# Fitting a minibinder to a BON domain protein

The target is a BON domain-containing protein from Planctomycetota, possibly just one domain of it: MTSTPKQNMKVRVERSLQQLGYTDVTVTDQGDGQVTLTCIGLDRNDLCVLKAAIQSVVGVSSVKTKTK

The starting design is an 81-residue minibinder: SNSARRAIRSLRRLIKRVPGMSPSDTAREAERIVDELAKSSDDPEAIRKMRSLASAIRSVPKSFPKRIIALLNPIIALLRQ

Computed backbone of the complex, before any changes:
Amino acid sequence: MTSTPKQNMKVRVERSLQQLGYTDVTVTDQGDGQVTLTCIGLDRNDLCVLKAAIQSVVGVSSVKTKTK
Amino acid sequence: SNSARRAIRSLRRLIKRVPGMSPSDTAREAERIVDELAKSSDDPEAIRKMRSLASAIRSVPKSFPKRIIALLNPIIALLRQ
């Protein structure tokens, strides 16, 4: 679509996380639309929500989650 | 398309009802809307994303209706493309 620099995809992901109310999530752009979300203290239900929401962001091809 | 516009209206009505519905009932209604749209859609990847969003609503606690709305709005956004 109106694809722009890679930083725009990461910013869109961060904005989506903020709108969902997730503040302890670090976004790592792995390249080729691959995104890793490093999450602190999130249960399985929260991870399901995060994956579904972030997979819908323009420019995202895949989402992986890591927990700490 | 007419099916996409109908789906958007249905989703907007659903968003207004979110505070009075359980997450499970909201997910079921969103899934019904997406499944009806899927019958006339030629974009299976978009449908898959919409189903994933709708299904995830079940996982949202009842105390977070804004989070449910945050899952419904991307479905509308996919329909407007």

The site on the target is mostly helical. One stretch supplies S16, Q19 and L20, followed by loop residues G21 and Y22. Another supplies N45, D46, C48, V49, A52, A53, Q55 and S56, with V58 in a loop beyond it.

Every structure and binding effect here is computed rather than measured. Each mutant is made from the best design so far and compared with it, beginning with the starting design, which has no reliably predicted position on the target.

## Binder helices 3 and 4

Problem: What does A56G, in binder helix 3, do?

Solution: The modelled interface deteriorates. Neither version docks reliably, so contacts cannot say why, though flexible glycine may weaken the helix.

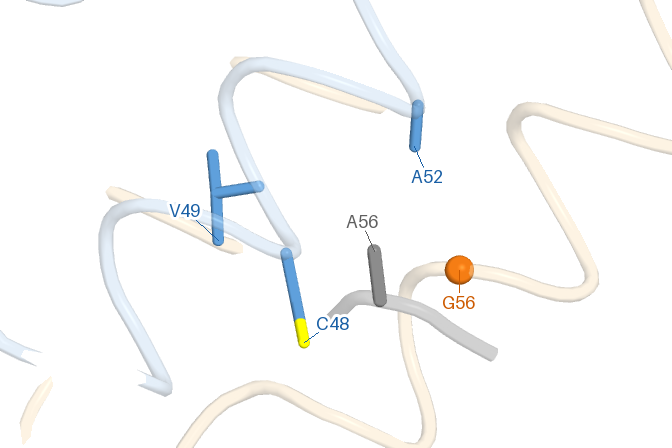
A56G is shown near target C48, V49 and A52, with the old side chain in gray, the new residue in orange and target residues in blue. The close-ups each come from a single predicted structure, whose polar contacts are dashed; the text follows the consensus of the predictions, so the two can differ.

Problem: How does R67Y, in binder helix 4, fare?

Solution: It worsens the modelled interface. An aromatic ring replaces a positive charge, but the binder's placement remains too uncertain to blame any contact.

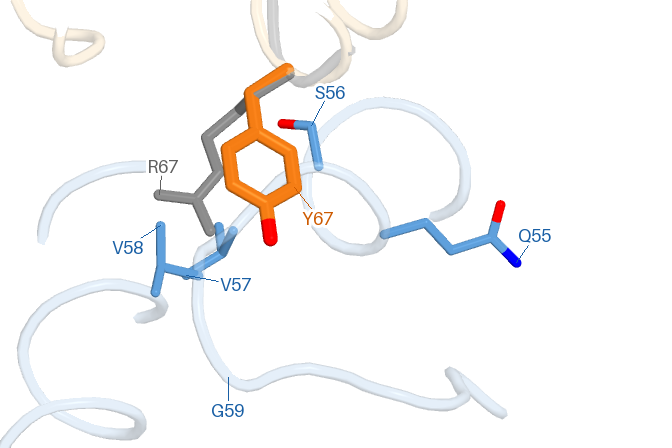
R67Y appears beside target Q55 through G59, with the old binder laid onto the new pose.

Problem: What about leucine at the same position, R67L?

Solution: Again the modelled interface deteriorates, with no dependable pose. Both replacements remove arginine's charge, a tentative clue that it matters.

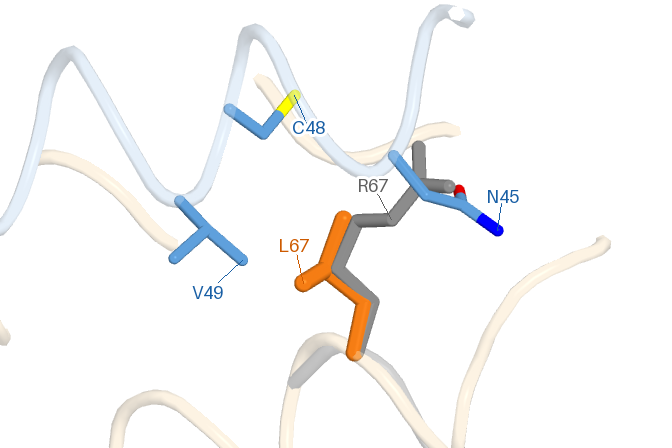
R67L is drawn with target N45, C48 and V49, the old binder superimposed on the new pose.

Problem: What comes of adding an acid to helix 4 with A70E?

Solution: The result is a poorer modelled interface. With docking still unresolved, there are no trustworthy contacts to explain it.

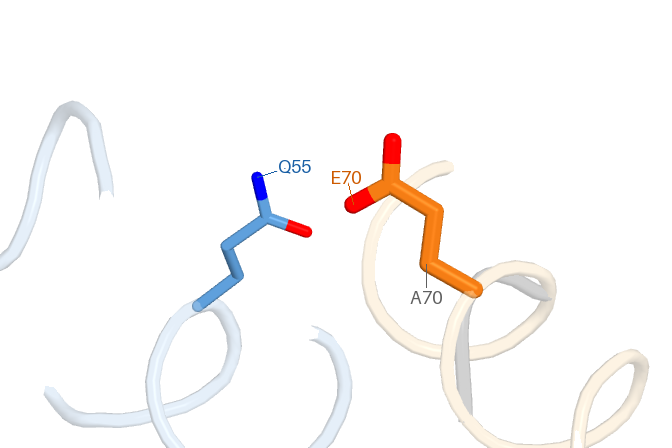
A70E sits near target Q55, with the old binder overlaid on the new pose.

Problem: How does the design respond to P74D, further along helix 4?

Solution: The modelled interface improves greatly, and this mutant becomes the best design so far. A credible pose emerges, although D74 only grazes target S16, A53 and S56. Proline lacks the backbone hydrogen that helices use for hydrogen bonding, so the benefit may come through the binder's own shape.

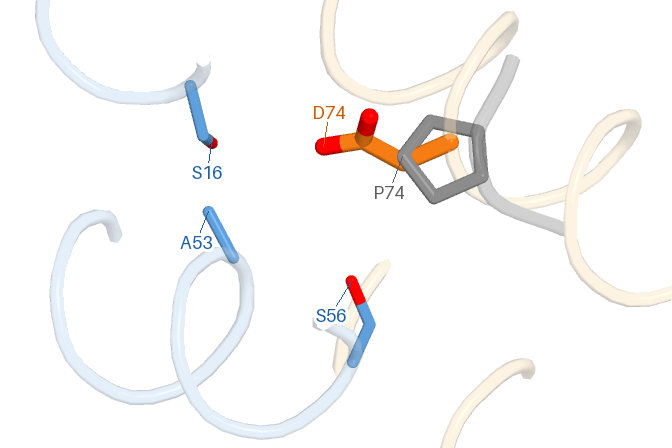
P74D is shown with target S16, A53 and S56.

## The binder loop and the helix after it

Problem: What happens with F64K, in the loop before helix 4?

Solution: The modelled interface improves, and K64 joins D74 in the best design so far. Neither phenylalanine nor lysine keeps a steady hold on the target, which suggests an indirect effect. Nearby, binder R67 gives up packing against target V49 and gains hydrogen bonds to target Y22 and the backbone of G21. The altered loop may help reposition that arginine.

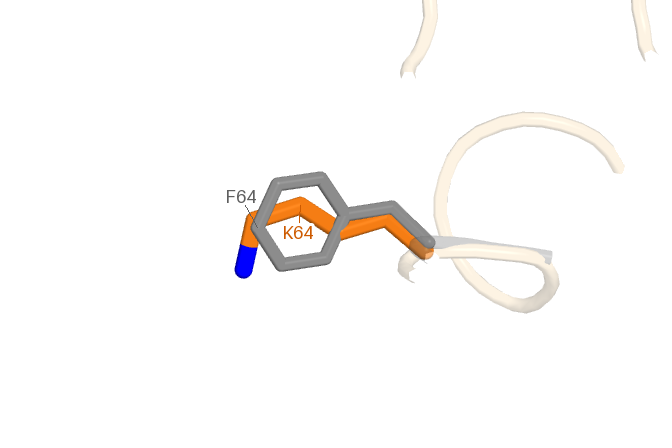
F64K is shown with no target residue close enough to draw.

Problem: What does reversing a charge in helix 4 with R67E do?

Solution: The modelled interface deteriorates sharply, and the binder no longer docks reliably. R67 hydrogen-bonds to the backbone of target L20 and G21, both packs against and hydrogen-bonds to Y22, and forms a salt bridge with D46. Glutamate cannot donate those hydrogen bonds and would probably repel D46.

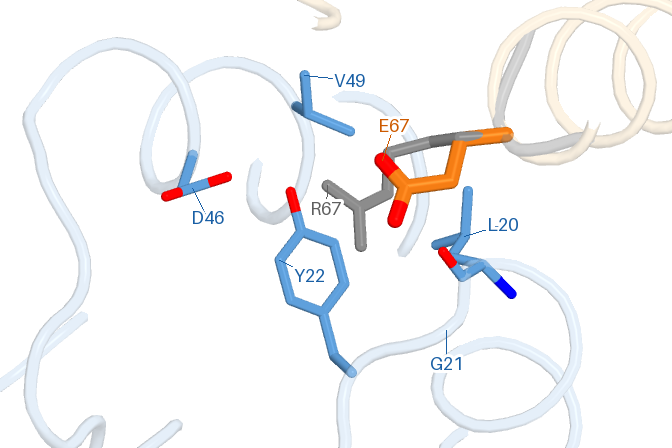
The R67E mutant is laid onto the earlier design's pose, among target L20, G21, Y22, D46 and V49.

Problem: How does a hydrophobic swap in helix 4, D74L, compare?

Solution: The modelled interface holds about steady, so D74 stays. Leucine rests against target A53, which aspartate only brushes, but the closer fit brings no clear benefit. The acidic charge appears dispensable here.

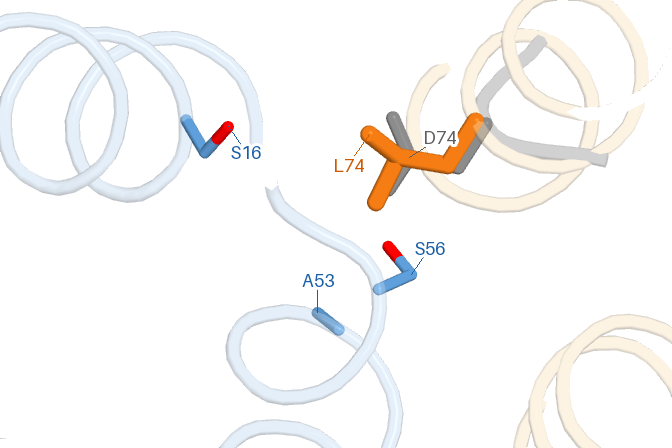
D74L appears alongside target S16, A53 and S56.

## Along the target helix from N45 to S56

Problem: What follows from K49H, in binder helix 3?

Solution: A large deterioration of the modelled interface follows. Lysine lightly touches target Q55 and S56, whereas histidine packs against Q55. That small difference does not explain the loss; lysine's positive charge or reach may matter.

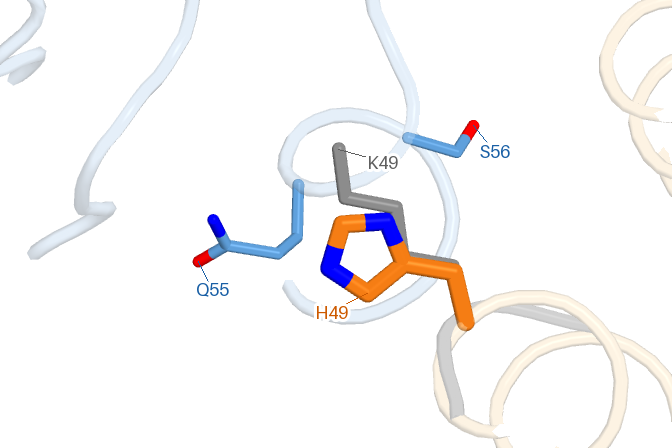
K49H is drawn next to target Q55 and S56.

Problem: What is the effect of removing a hydroxyl from helix 3 with S59A?

Solution: The modelled interface is essentially unchanged, and the swap is not kept. Alanine preserves serine's packing against target N45 and adds C48, suggesting that the hydroxyl contributes little.

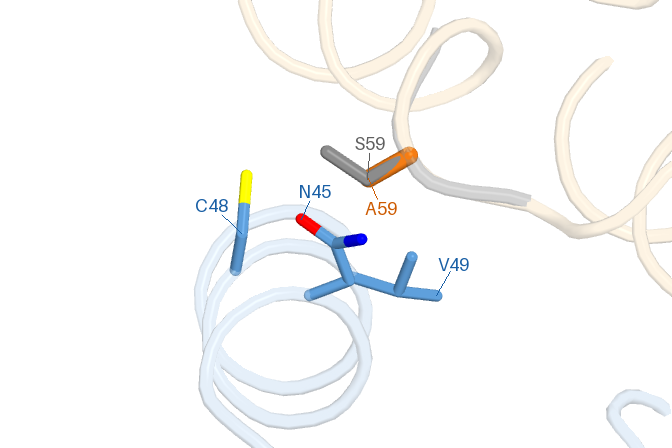
S59A is shown by target N45, C48 and V49.

Problem: Where does L78Y, late in helix 4, leave the design?

Solution: Its modelled interface is much worse. Both side chains merely skim target S56, so the contacts offer no explanation. Perhaps the larger, more polar tyrosine disturbs the binder's own packing.

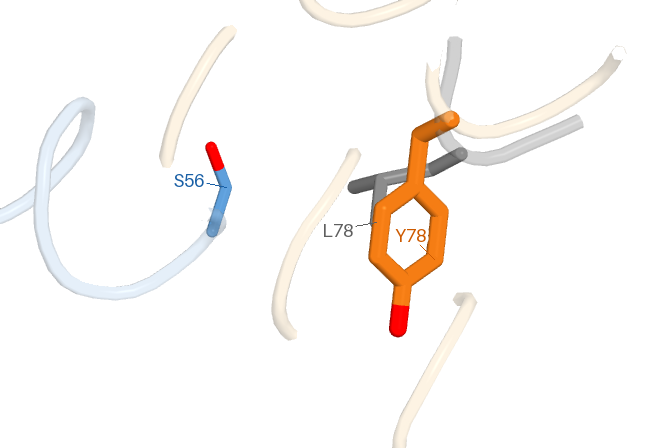
L78Y appears near target S56.

Problem: What if D74P restores the original proline to helix 4?

Solution: The modelled interface stays about the same, and D74 is retained. Proline grazes only target S56. Target A53 trades packing with binder L53 for binder L71, and R67 loses its hydrogen bond to target G21.

Removing proline helps greatly in the starting design, yet restoring it alongside K64 makes little difference. Proline therefore seems compatible with this helix, and the two retained swaps may be overlapping ways to settle the pose.

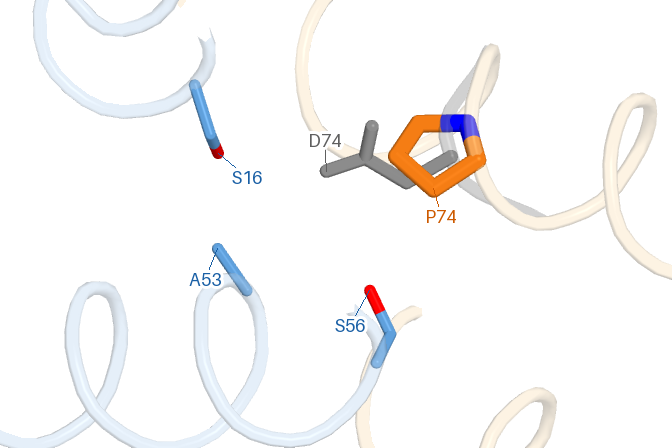
D74P is pictured with target S16, A53 and S56.

Problem: How does a longer side chain in helix 3, S59M, perform?

Solution: Little changes in the modelled interface, and S59 remains. Methionine lies against target N45 just as serine and alanine do, so this position seems tolerant of size.

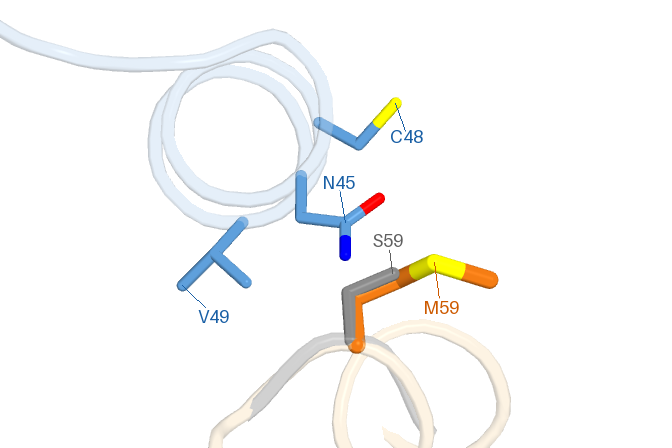
S59M is drawn beside target N45, C48 and V49.

Problem: What does the binder swap L53A, also in helix 3, do?

Solution: The modelled interface deteriorates severely. Leucine packs against target A52, A53 and S56, while alanine scarcely reaches A52 and S56. Such small target residues probably need a sizeable hydrophobic partner to cover them.

The effects spread: binder L71 loses its packing against target L20 and V49, and R67 its hydrogen bond to target G21. Binder K49 gains packing against target Q55 and hydrogen bonds to the backbone of Q55 and V60, but these do not compensate.

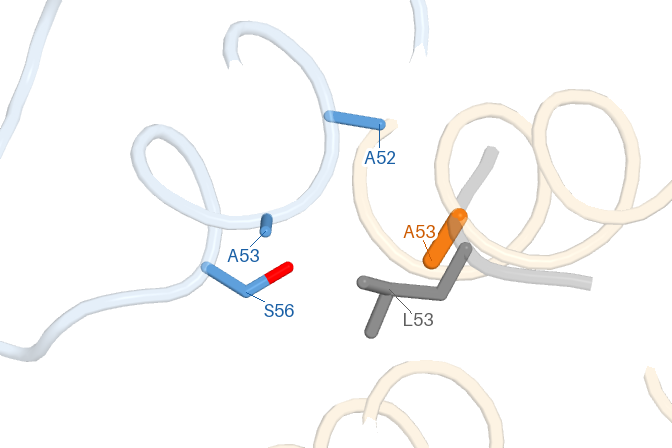
Binder L53A is shown opposite target A52, A53 and S56.

Problem: How does helix 3 take the swap A56P?

Solution: The modelled interface becomes far worse, and a dependable pose is lost. Binder A56 makes only light contact with target C48, V49 and A52. Since glycine, tried in the starting design, and proline both do worse, alanine's value may lie in supporting a regular helix.

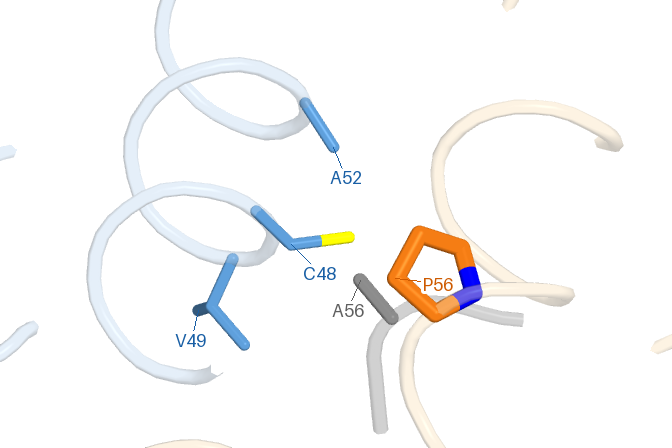
A56P appears with target C48, V49 and A52.

## The patch around target L20

Problem: What happens when A70V adds a branched side chain to helix 4?

Solution: The modelled interface comes out about level, so A70 stays. Valine keeps alanine's packing against target L20 and extends to Q19, while binder R67 loses its hydrogen bond to target G21. Gain and loss may cancel.

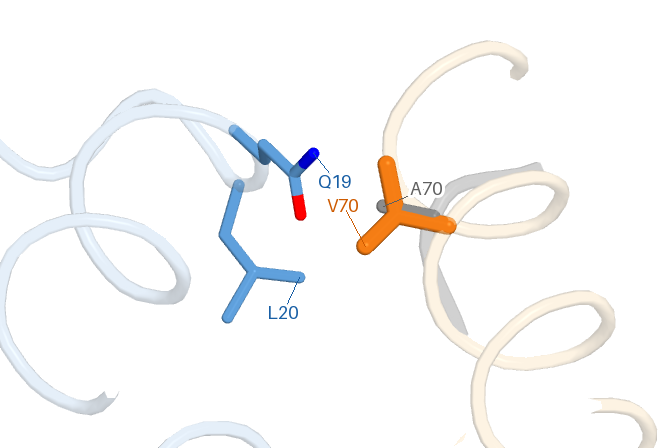
A70V is shown against target Q19 and L20.

Problem: And what about a positive charge there, A70K?

Solution: This too leaves the modelled interface much as it is, and is not kept. Like valine, lysine packs against target Q19 and L20, and the same R67 bond disappears. Extra bulk seems tolerated but unrewarded.

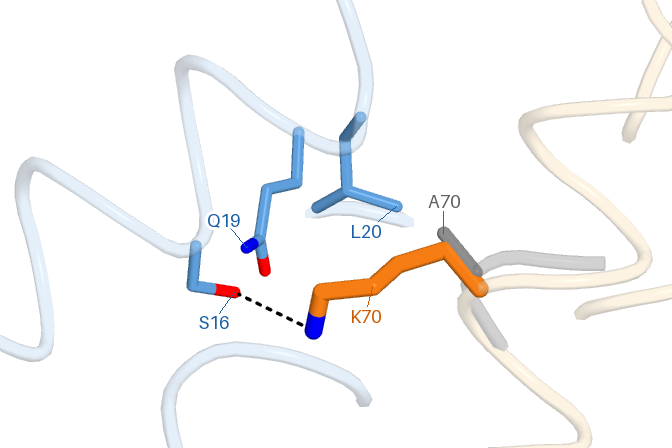
A70K is drawn with target S16, Q19 and L20.

Problem: How does R67L fare now that the binder carries K64 and D74?

Solution: The modelled interface deteriorates greatly. Leucine packs against target L20 and V49 but cannot reproduce arginine's hydrogen bonds or salt bridge. The pose shifts, and binder A70 and L71 both lose their packing against target L20. Arginine's directional bonds probably help hold helix 4 in place.

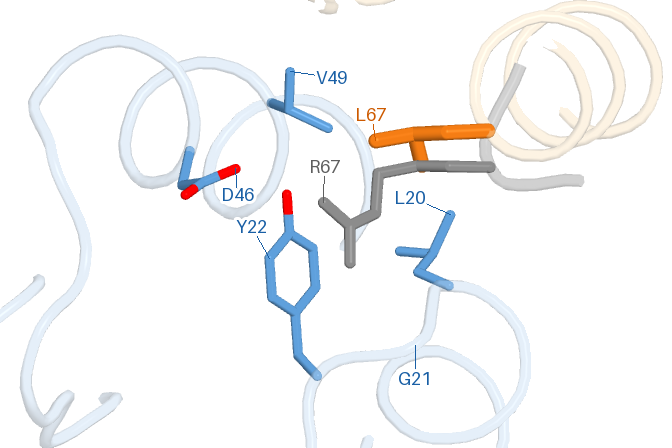
R67L appears among target L20, G21, Y22, D46 and V49.

## The whole interface

The best design overall carries F64K and P74D. Its interface is confidently predicted and far better than that of the starting model.

Its sequence is: SNSARRAIRSLRRLIKRVPGMSPSDTAREAERIVDELAKSSDDPEAIRKMRSLASAIRSVPKSKPKRIIALLNDIIALLRQ

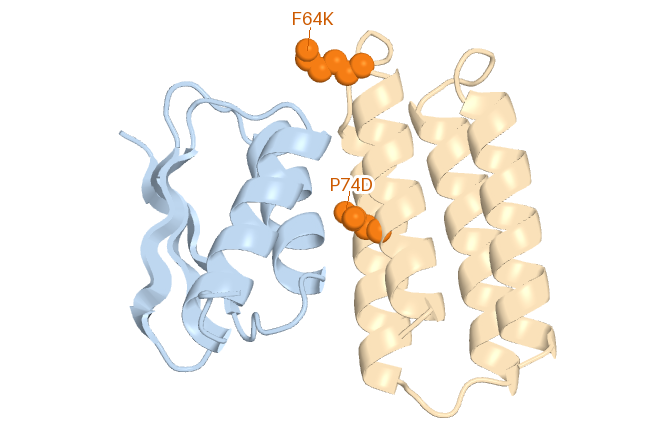
The final complex shows the target in pale blue and the binder in pale orange, with side chains that differ from the start as orange spheres.

The predictions favor a binder that pairs a polar anchor with hydrophobic packing. The anchor is arginine at binder position 67, engaging target D46, Y22 and the backbone of L20 and G21. Binder L53 supplies the bulk to cover target A52, A53 and S56. Binder L71 covers target L20 and V49, though no mutant tests it directly.

Other binder positions are more forgiving in the models. Serine, alanine or methionine at 59 suits target N45, and alanine, valine or lysine at 70 suits target L20. Lysine is preferred to phenylalanine at loop position 64, and with it present, position 74 accepts aspartate, leucine or proline.

The predictions argue against replacing binder R67, shrinking L53, or putting glycine or proline at 56. They also disfavor A70E, tested only in the starting design, and both K49H and L78Y, even though the original residues at 49 and 78 make only glancing contact with the target.